Q: How can a small protein grip a surface made largely of loops, where exposed hydrophobic side chains lie among lysines and arginines? That is the problem at this site on pseudoazurin, a copper-containing electron carrier from Alphaproteobacteria.

The target sequence is: MLTKLMMTAALALTATLAQAETIEVHMLNKGEAGAMVFEPAFVAAQPGDVIHFIPTDKGHNVEAIEGMVPDGVEGFKSKINAEFELTVDAEGVYGIKCTPHYAMGMVALIQVGAPVNLDEAEAVRQRGKAQARMADLIAQVE

The starting minibinder, 66 residues long, is: DPNDFDFDWGDEFNAEVMRRYMAEVEKWLERQYEANPEFREDYPYAIYTFRKAGQALLKELEAKEQ

The predicted pose of the binder on its target:
């Protein structure tokens, strides 16, 4: 009869505190994938995380690709050479470009939790070399 | 913004498409410099890196097409 009381105490130990992460992304003239890159170019994040874009090399910025953010997320565009912090609260994928280097393939993709807008993001036509690079990033979405 | 003007990327990305794109961006840059002198102060390295990266990519595409 007393063995049922001991089973209820074990359920209290499964609670964990979720904490926001800050994930660094470097803006580079040249990286592992070639010229004009964000590193990492694919980021897996959770709601509440902060993506910290670091202008390690000069001449770069961070801009949302139109049609490649979750519904309700405002577009964003940082100044050239600026550090930029993006708090990602909405679940989905966030497509990123460097404004002047988009056609050279300077793109990134952030997956925040469930990729609820992936079909819409996949339908966006990219520019120049960004088409192949973004297709590779989209293929990494789980 | 070099992404805002209407440019026909077509169905295949190659050296000719990239060459045309760079020529159109250079025309756009000339208009920006004439119309807005502060433009040069606001974008000092982005324009330089655009030209360098675009020329490097063009050479890469031309080499593949030989």
């Amino acid at each position: 009869m007393l063995t049922k009381l001991m089973m209820t105490a074990a359920l209290a130990l499964t609670a964990t505190l979720a904490q926001a992460e800050t994930i660094e992304v470097h803006m580079l003239n040249k990286g592992e994938a070639g010229a004009m890159v964000f590193e990492p170019a694919f980021v897996a994040a959770q709601p509440g995380d902060v993506i910290h874009f670091i202008p390690t090399d000069k001449g770069h910025n961070v801009e949302a690709i139109e049609g490649m953010v979750p519904d309700g997320v405002e577009g964003f565009k940082s100044k050239i050479n600026a550090e930029f912090e993006l708090t990602v609260d909405a679940e989905g994928v966030y497509g990123i470009k460097c404004t002047p280097h988009y056609a050279m393939g300077m793109v990134a993709l952030i997956q925040v939790g469930a990729p609820v807008n992936l079909d819409e993001a996949e339908a966006v036509r990219q520019r120049g070399k960004a088409q192949a690079r973004m297709a590779d990033l989209i293929a990494q979405v789980e | 913004d070099p992404n805002d003007f209407d440019f026909d990327w077509g169905d295949e990305f190659n050296a000719e498409v990239m060459r045309r794109y760079m020529a159109e961006v250079e025309k756009w840059l000339e208009r920006q410099y004439e119309a807005n002198p502060e433009f040069r102060e606001d974008y000092p390295y982005a324009i330089y890196t655009f030209r360098k990266a675009g020329q490097a990519l063009l050479k890469e595409l031309e080499a593949k097409e030989q």

A: It has to cover the nonpolar surface while leaving polar groups with partners or access to water. Every structure and effect on binding here is a model's prediction, presumably reasonable but not measured. Each variant is compared with the baseline, the best design so far.

Q: Is the binder variant Trp9→Phe/Tyr21→Trp/Gly54→Ala worth synthesizing for tighter binding?

A: Loop residue Trp9 rests on target Ala103, Arg127 and Gly128. Tyr21, in the first helix, meets target Ala103, and Gly54, in the second, grazes target Met104. No, it is predicted to bind far worse. No reliable pose emerges, so contacts cannot explain why.

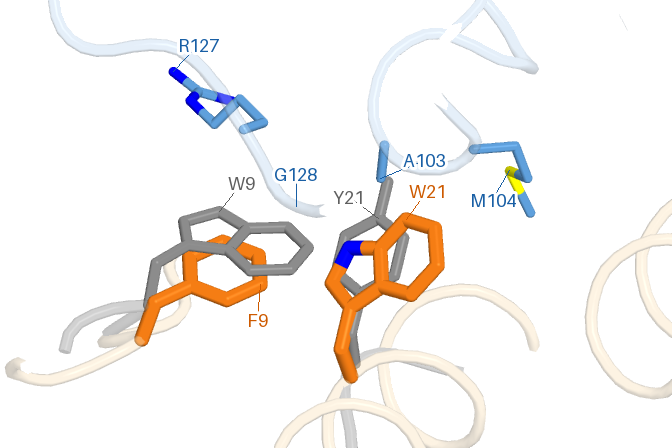
Trp9→Phe/Tyr21→Trp is overlaid on the baseline pose near target Ala103, Met104, Arg127 and Gly128, with old side chains gray, new ones orange and target residues blue. Throughout, dashed lines are the polar contacts of just the one model drawn; the description keeps to bonds found in a majority of the models.

Q: If the baseline acquires only Trp9→Phe/Tyr21→Trp, which way does binding move?

A: The original rings both touch target Ala103. Predicted binding falls steeply, again without a dependable pose. The aromatic pair is thus enough to harm this baseline without Ala54.

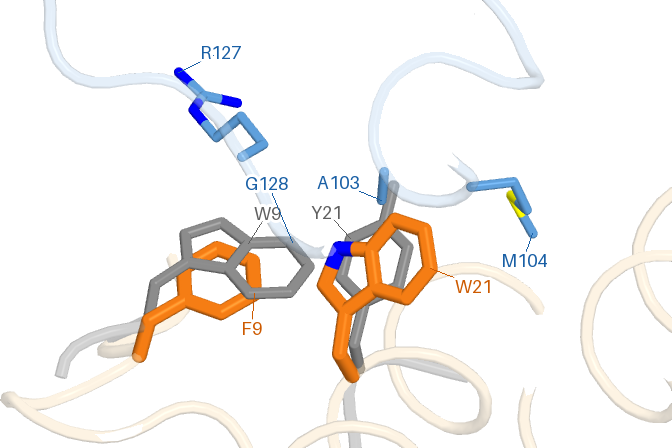
Trp9→Phe/Tyr21→Trp is superimposed beside target Ala103, Met104, Arg127 and Gly128.

Q: How does Asp6→His/Glu41→Gly compare with the baseline?

A: Neither loop residue Asp6 nor second-helix Glu41 touches the target consistently. The variant is expected to underperform badly, and its placement is uncertain. Removing negative charge may weaken attraction to this basic site, or glycine may loosen the helix.

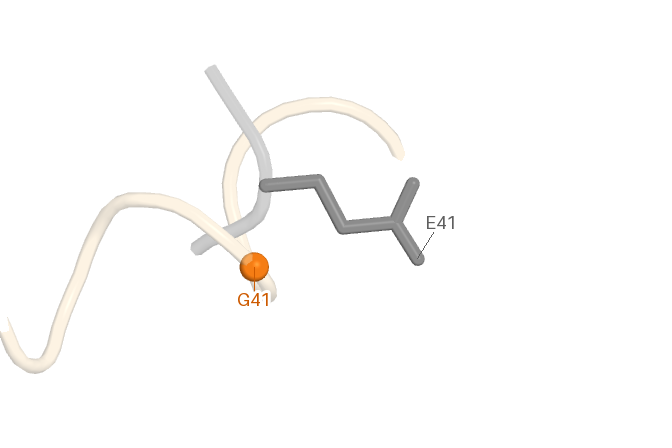
Glu41→Gly is overlaid on the baseline pose, with no target residue close enough to draw.

Q: Does Val17→Pro/Tyr21→Trp/Gly54→Ala strengthen the binder's hold?

A: First-helix Val17 has no regular target partner, while Tyr21 meets target Ala103 and Gly54 skims Met104. No, modelled binding is much weaker, with no settled pose. Proline lacks a backbone amide hydrogen and may disturb the helix, though its effect is not isolated.

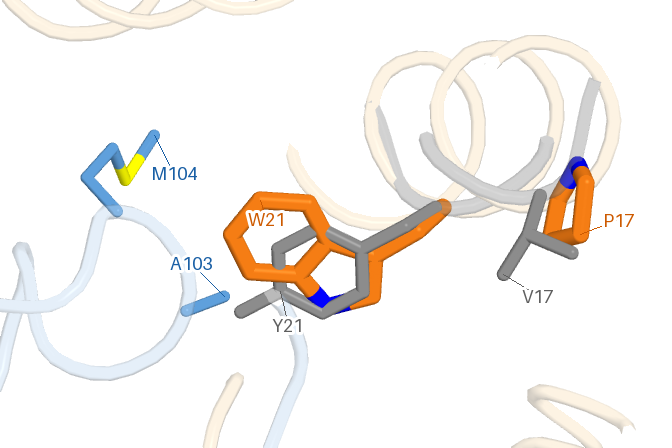
Val17→Pro/Tyr21→Trp is overlaid near target Ala103 and Met104.

Q: Would Asn3→Gly/Phe13→Val/Leu57→Ala be worth making?

A: Loop residue Asn3 hydrogen-bonds to the target's Thr99 backbone and Arg127, and touches Tyr102. Phe13, also in a loop, covers target Gly128 and Lys129, and second-helix Leu57 leans on that lysine. No, predicted binding is far poorer. The pose is unresolved, but smaller side chains plausibly sacrifice packing.

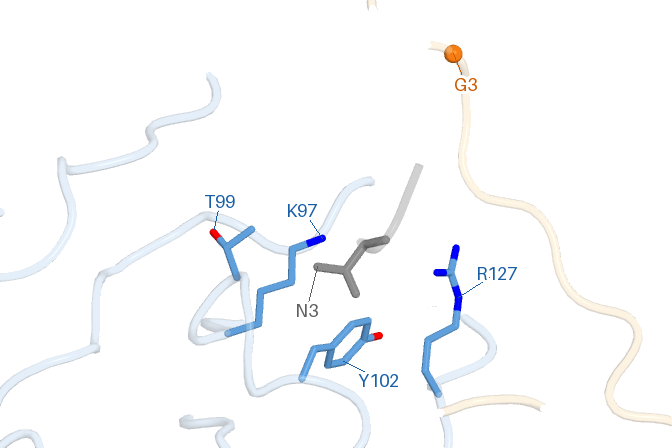
Asn3→Gly is overlaid beside target Thr99, Tyr102 and Arg127.

Q: Where would Asn3→Tyr/Trp9→Asp take binding?

A: Asn3 engages target Thr99, Tyr102 and Arg127, and Trp9 lies across Ala103, Arg127 and Gly128. Sharply downward, the model predicts, with no trustworthy placement. Tyrosine may not fit asparagine's space, and aspartate cannot supply a ring's flat surface.

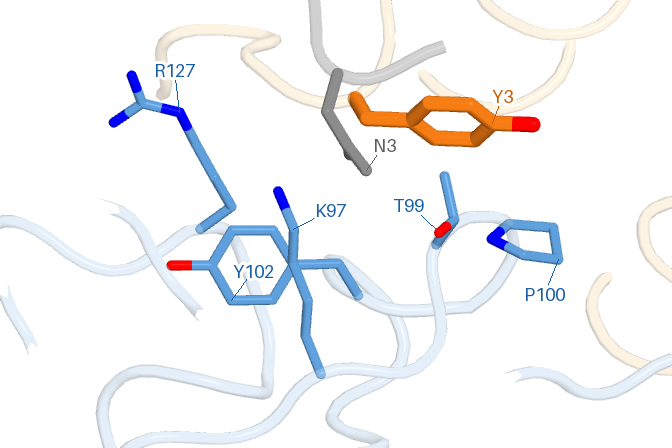
Asn3→Tyr appears with target Thr99, Pro100, Tyr102 and Arg127.

Q: How does Ala46→Ile/Gly54→Phe/Glu60→Trp measure up?

A: Along the second helix, Ala46 nestles against target Gly59, Ile80 and Pro100, Gly54 brushes Met104, and Glu60 forms a salt bridge with Lys129. The variant is predicted to fall far short and has no clear pose. Added bulk could crowd this face, and tryptophan cannot keep the salt bridge.

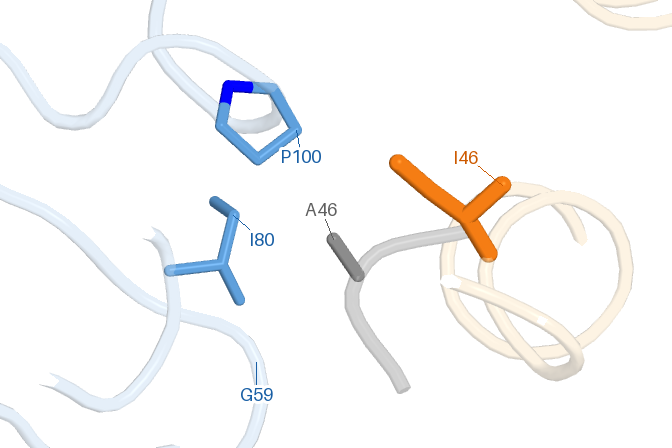
Ala46→Ile is overlaid near target Gly59, Ile80 and Pro100.

Q: Does Phe13→Ile/Tyr45→Arg/Phe50→Val tighten the grip?

A: Phe13 covers target Gly128 and Lys129. In the second helix, Tyr45 lies along target Lys58, while Phe50 touches Met104 and hydrogen-bonds through its backbone to His101. No, computed binding drops greatly, leaving the geometry uncertain. Lost aromatic packing, or arginine repelling the lysine, could be responsible.

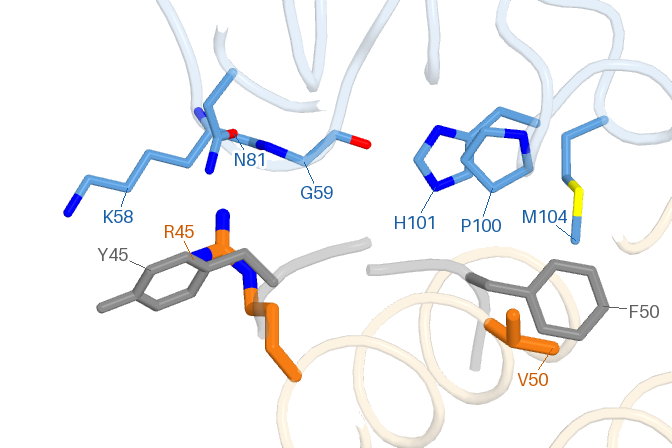
Tyr45→Arg/Phe50→Val is overlaid near target Lys58, Pro100, His101 and Met104.

Q: Does Asn3→Ser/Phe13→Asn/Tyr21→Ile merit synthesis?

A: Asn3 reaches target Thr99, Tyr102 and Arg127, Phe13 meets Gly128 and Lys129, and Tyr21 meets Ala103. No, it is expected to bind far worse. Without a credible pose, shorter reach and lost ring surface are only possible explanations.

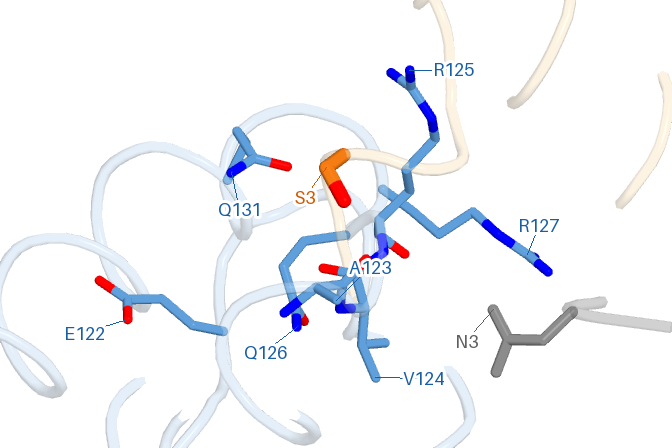
Asn3→Ser is overlaid with target Arg125, Gln126 and Arg127 among the residues drawn.

Q: Suppose the baseline takes Trp9→Asn/Glu60→Val. Which way does binding go?

A: Trp9 covers target Ala103, Arg127 and Gly128, and Glu60 pairs with Lys129. Far downward, in the prediction. No pose is convincing, perhaps because a ring and a charge pair vanish from the same edge of the site.

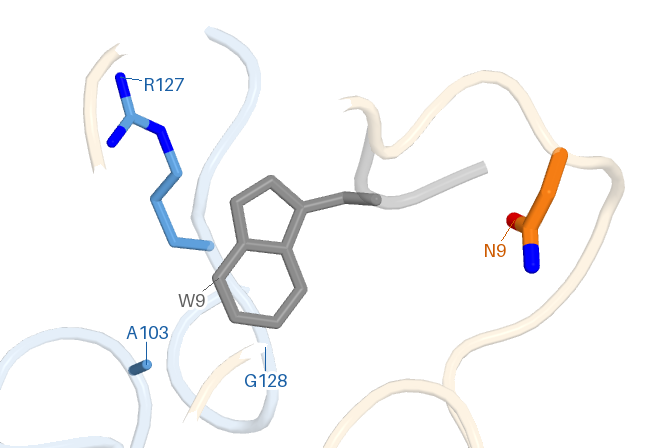
Trp9→Asn is overlaid beside target Ala103, Arg127 and Gly128.

Q: How does Trp9→Phe/Val17→Gly/Glu30→Lys fare against the baseline?

A: Trp9 sits on target Ala103, Arg127 and Gly128, whereas first-helix Val17 and Glu30 make no lasting target contact. The variant is predicted to outperform by a wide margin and becomes the baseline.

The pose shifts, with Phe9 resting on target Arg127. Binder Asn3 gives up the target's Thr99 backbone to touch and hydrogen-bond with Lys77. Binder Asp1 loses its salt bridge to that lysine but escapes the like charge of target Glu63. Gly17 and Lys30 have no steady target partners, so any contribution is probably indirect, and no single replacement can be credited.

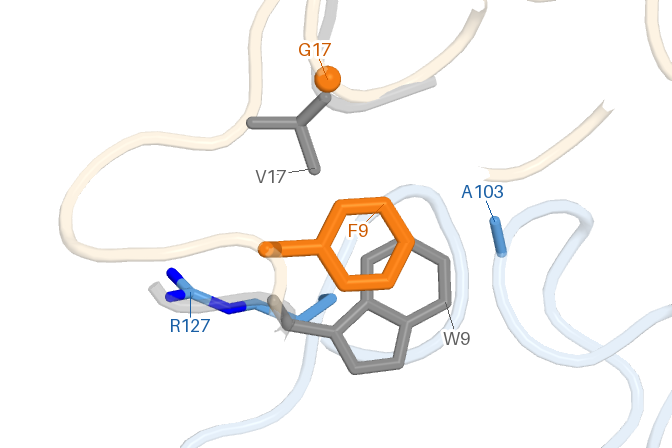
Trp9→Phe/Val17→Gly appears near target Ala103 and Arg127, with the earlier binder laid onto the variant's pose.

Q: Does Gly10→Asp/Tyr21→Ile/Thr49→Met strengthen this baseline's hold?

A: Loop residue Gly10 now hydrogen-bonds through its backbone to target Arg125 and Arg127. Tyr21 bonds to the target backbone at Thr99, Pro100 and Tyr102 and touches Ala103, while second-helix Thr49 grazes target Asn29 and Met36. No, predicted binding is much weaker, with no firm pose. The loop may need glycine's flexibility, and isoleucine lacks a ring's reach.

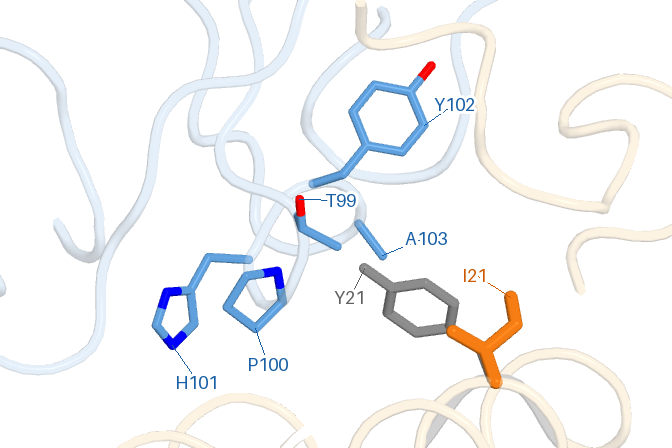
Tyr21→Ile is overlaid beside target Thr99 through Ala103.

Q: Is Phe5→Met/Tyr45→Glu/Ala53→Gly worth synthesizing?

A: Loop residue Phe5 leans on target Thr99, Tyr45 hydrogen-bonds to Asn29 and lies along Lys58, and second-helix Ala53 fits against target Met36 and Met104. No, the model expects far poorer binding and cannot place the binder reliably. Reduced packing or a floppier helix might explain it.

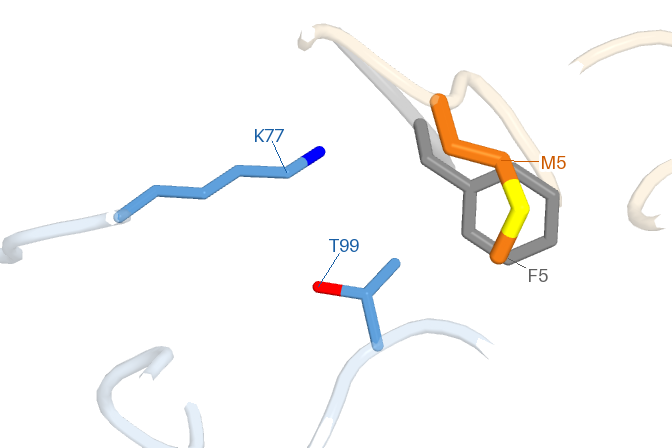
Phe5→Met appears with target Lys77 and Thr99.

Q: Which direction would binding move with Gly10→Trp/Trp28→Glu/Leu29→Met?

A: Gly10 bonds to target Arg125 and Arg127. In the first helix, Trp28 spans target Ile80, Thr99 and Pro100, and Leu29 just reaches Ile80. Predicted binding moves strongly downward, without a defined pose. Glutamate seems ill suited to that largely nonpolar patch, and tryptophan could strain the loop.

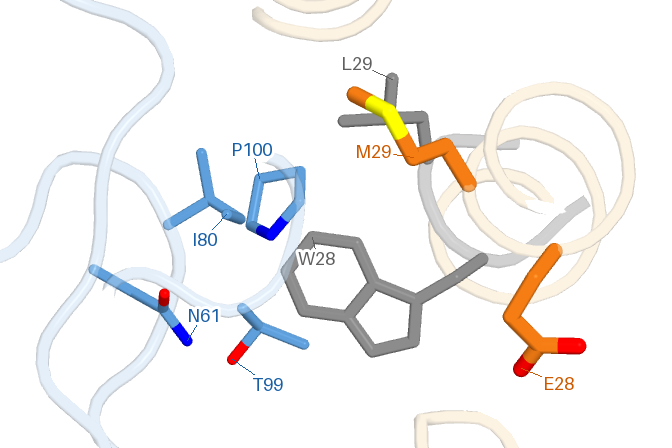
Trp28→Glu/Leu29→Met appears with target Asn61, Ile80, Thr99 and Pro100.

Q: How do you rate Tyr21→Asn/Leu29→Ala against the baseline?

A: Tyr21 bonds to the target backbone around Pro100 and touches Ala103, while Leu29 skims Ile80. The variant is predicted to underperform heavily. Asn21 only grazes target Ala103. The binder's loop rearranges: Asp6 and Asp8 gain salt bridges to target Arg127 and Arg125 respectively, but Phe9's packing and Gly10's hydrogen bond to Arg127 disappear. The new charge pairs apparently cannot offset the losses.

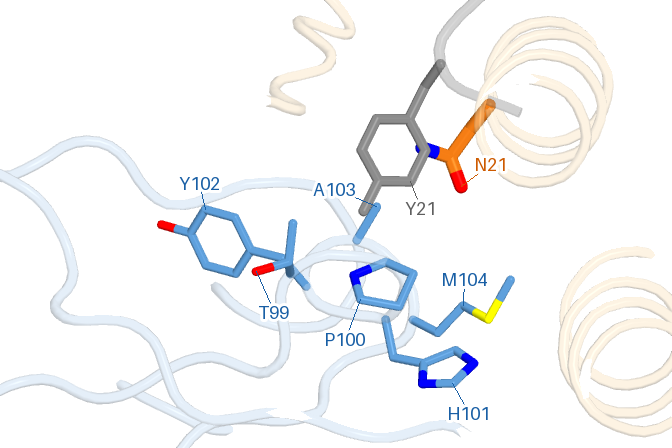
Tyr21→Asn appears beside target Thr99 through Met104.

Q: Does Asn36→Glu/Asp42→Tyr make the binder hold more firmly?

A: Loop residue Asn36 brushes target Lys79, and second-helix Asp42 touches Lys58 and hydrogen-bonds to Asn81. No, modelled binding weakens greatly. Glu36 gains a salt bridge to target Lys79, but Tyr42 keeps only the Lys58 packing, and binder Tyr45 loses its own packing there. The small acidic residue may suit that polar corner better than a ring.

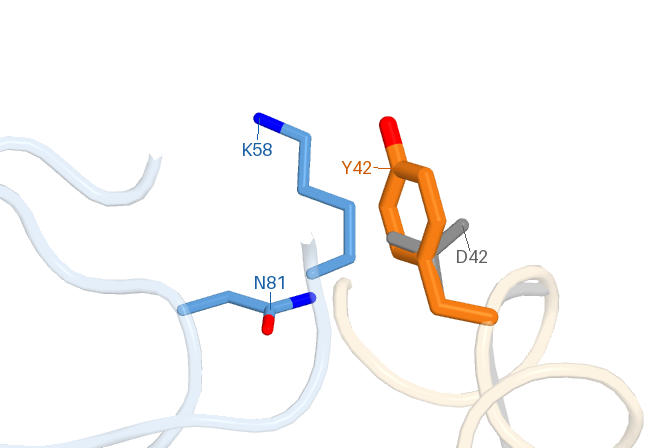
Asp42→Tyr appears with target Lys58 and Asn81.

Q: Is Tyr21→Trp/Gly54→Ala worth making for tighter binding?

A: Tyr21 bonds to the target backbone at Thr99, Pro100 and Tyr102 and rests on Ala103, while Gly54 hardly reaches Met104. Yes, likely so: predicted binding improves, and this becomes the baseline.

Trp21 spreads over target Pro100, Ala103 and Met104, and Ala54 settles against that methionine, although binder Met18 loses its packing there. Broader nonpolar coverage plausibly outweighs the lost hydrogen bonds, but the two replacements' shares cannot be separated.

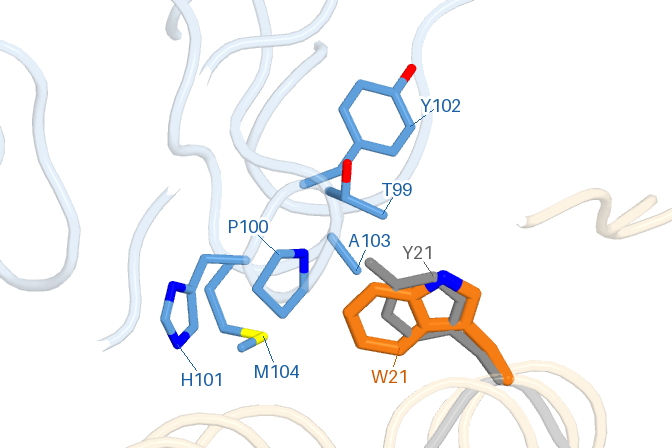
Tyr21→Trp appears beside target Thr99 through Met104.

Q: If this baseline acquires Ala46→Val/Phe50→Leu/Ala54→Gln, where does binding go?

A: Ala46 skims target Gly59, Phe50 covers Pro100 and Met104, and Ala54 meets Met104. A long way down, by prediction. Val46 gains packing against target Lys58 and Gly59, and Gln54 still meets Met104, but Leu50 only brushes Pro100, His101 and Met104. Binder Ala53 also slips off target Met36, suggesting a less snugly seated helix.

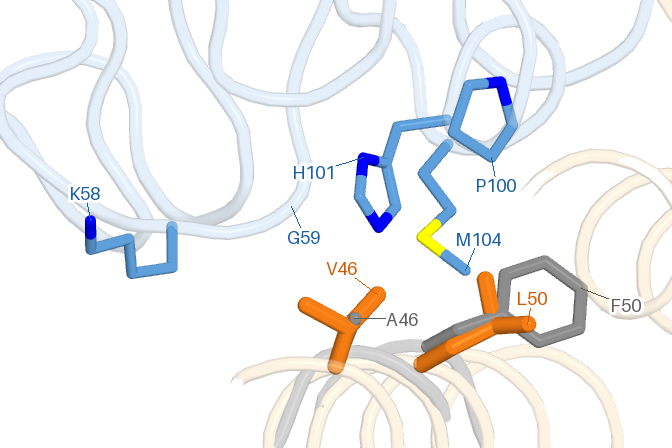
Ala46→Val/Phe50→Leu appears with target Lys58, Gly59, Pro100, His101 and Met104.

Q: How does Phe5→Asp/Leu57→Met compare?

A: Phe5 rests on target Thr99, and Leu57 on Ala103 and Lys129. The variant is expected to do far worse. Asp5 merely grazes target Arg125, while Met57 meets Met104 and Lys129. Binder Asn3 releases target Lys77, and binder Asp1 pairs with it again, close to the like charge of target Glu63. Losing the ring may unseat the binder's opening loop, though Met57 could contribute.

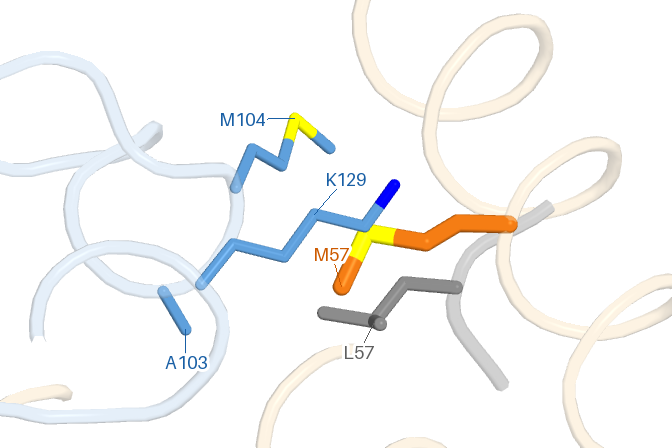
Leu57→Met appears with target Ala103, Met104 and Lys129.

Q: Which design comes out best overall?

A: The one carrying Trp9→Phe/Val17→Gly/Tyr21→Trp/Glu30→Lys/Gly54→Ala, which has a confidently modelled interface and is predicted to bind far better than the start.

Its sequence is: DPNDFDFDFGDEFNAEGMRRWMAEVEKWLKRQYEANPEFREDYPYAIYTFRKAAQALLKELEAKEQ

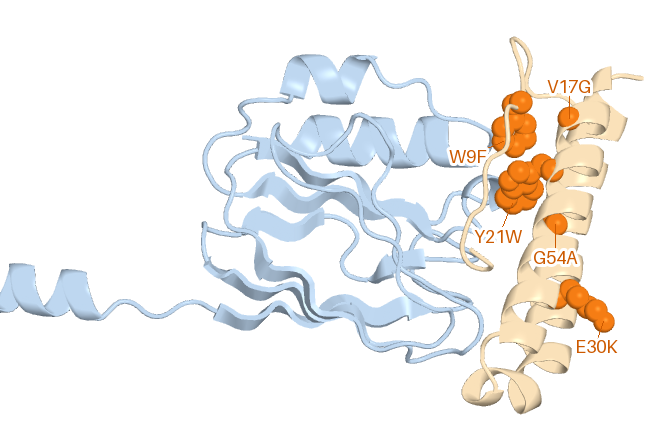
The whole final complex shows the target in pale blue, the binder in pale orange and side chains that differ from the start as orange spheres.

Q: What does this target want from a binder?

A: The predictions favor an aromatic center, with binder Trp21, Trp28 and Phe50 covering the target patch formed by Ile80, Pro100, Ala103 and Met104. Small Ala53 and Ala54 fit beside target Met104. In the binder's loop, Phe5, Phe9 and Phe13 add packing, while Asn3 hydrogen-bonds to target Lys77 and Gly10 to Arg125 and Arg127. At the rim, acidic Asp42 and Glu60 pair with target Lys58 and Lys129, and Tyr45 bonds to target Asn29.

They disfavor variants that trade those rings for smaller or charged side chains, or add much bulk at binder positions 10, 46 and 54, although these replacements always come in combinations. New salt bridges do not guarantee a gain. Context also matters: Trp9→Phe/Tyr21→Trp/Gly54→Ala greatly lowers predicted binding in the starting design, yet belongs to the best one when Val17→Gly/Glu30→Lys accompanies it. Positions with no steady target contact can apparently decide whether an interface replacement helps.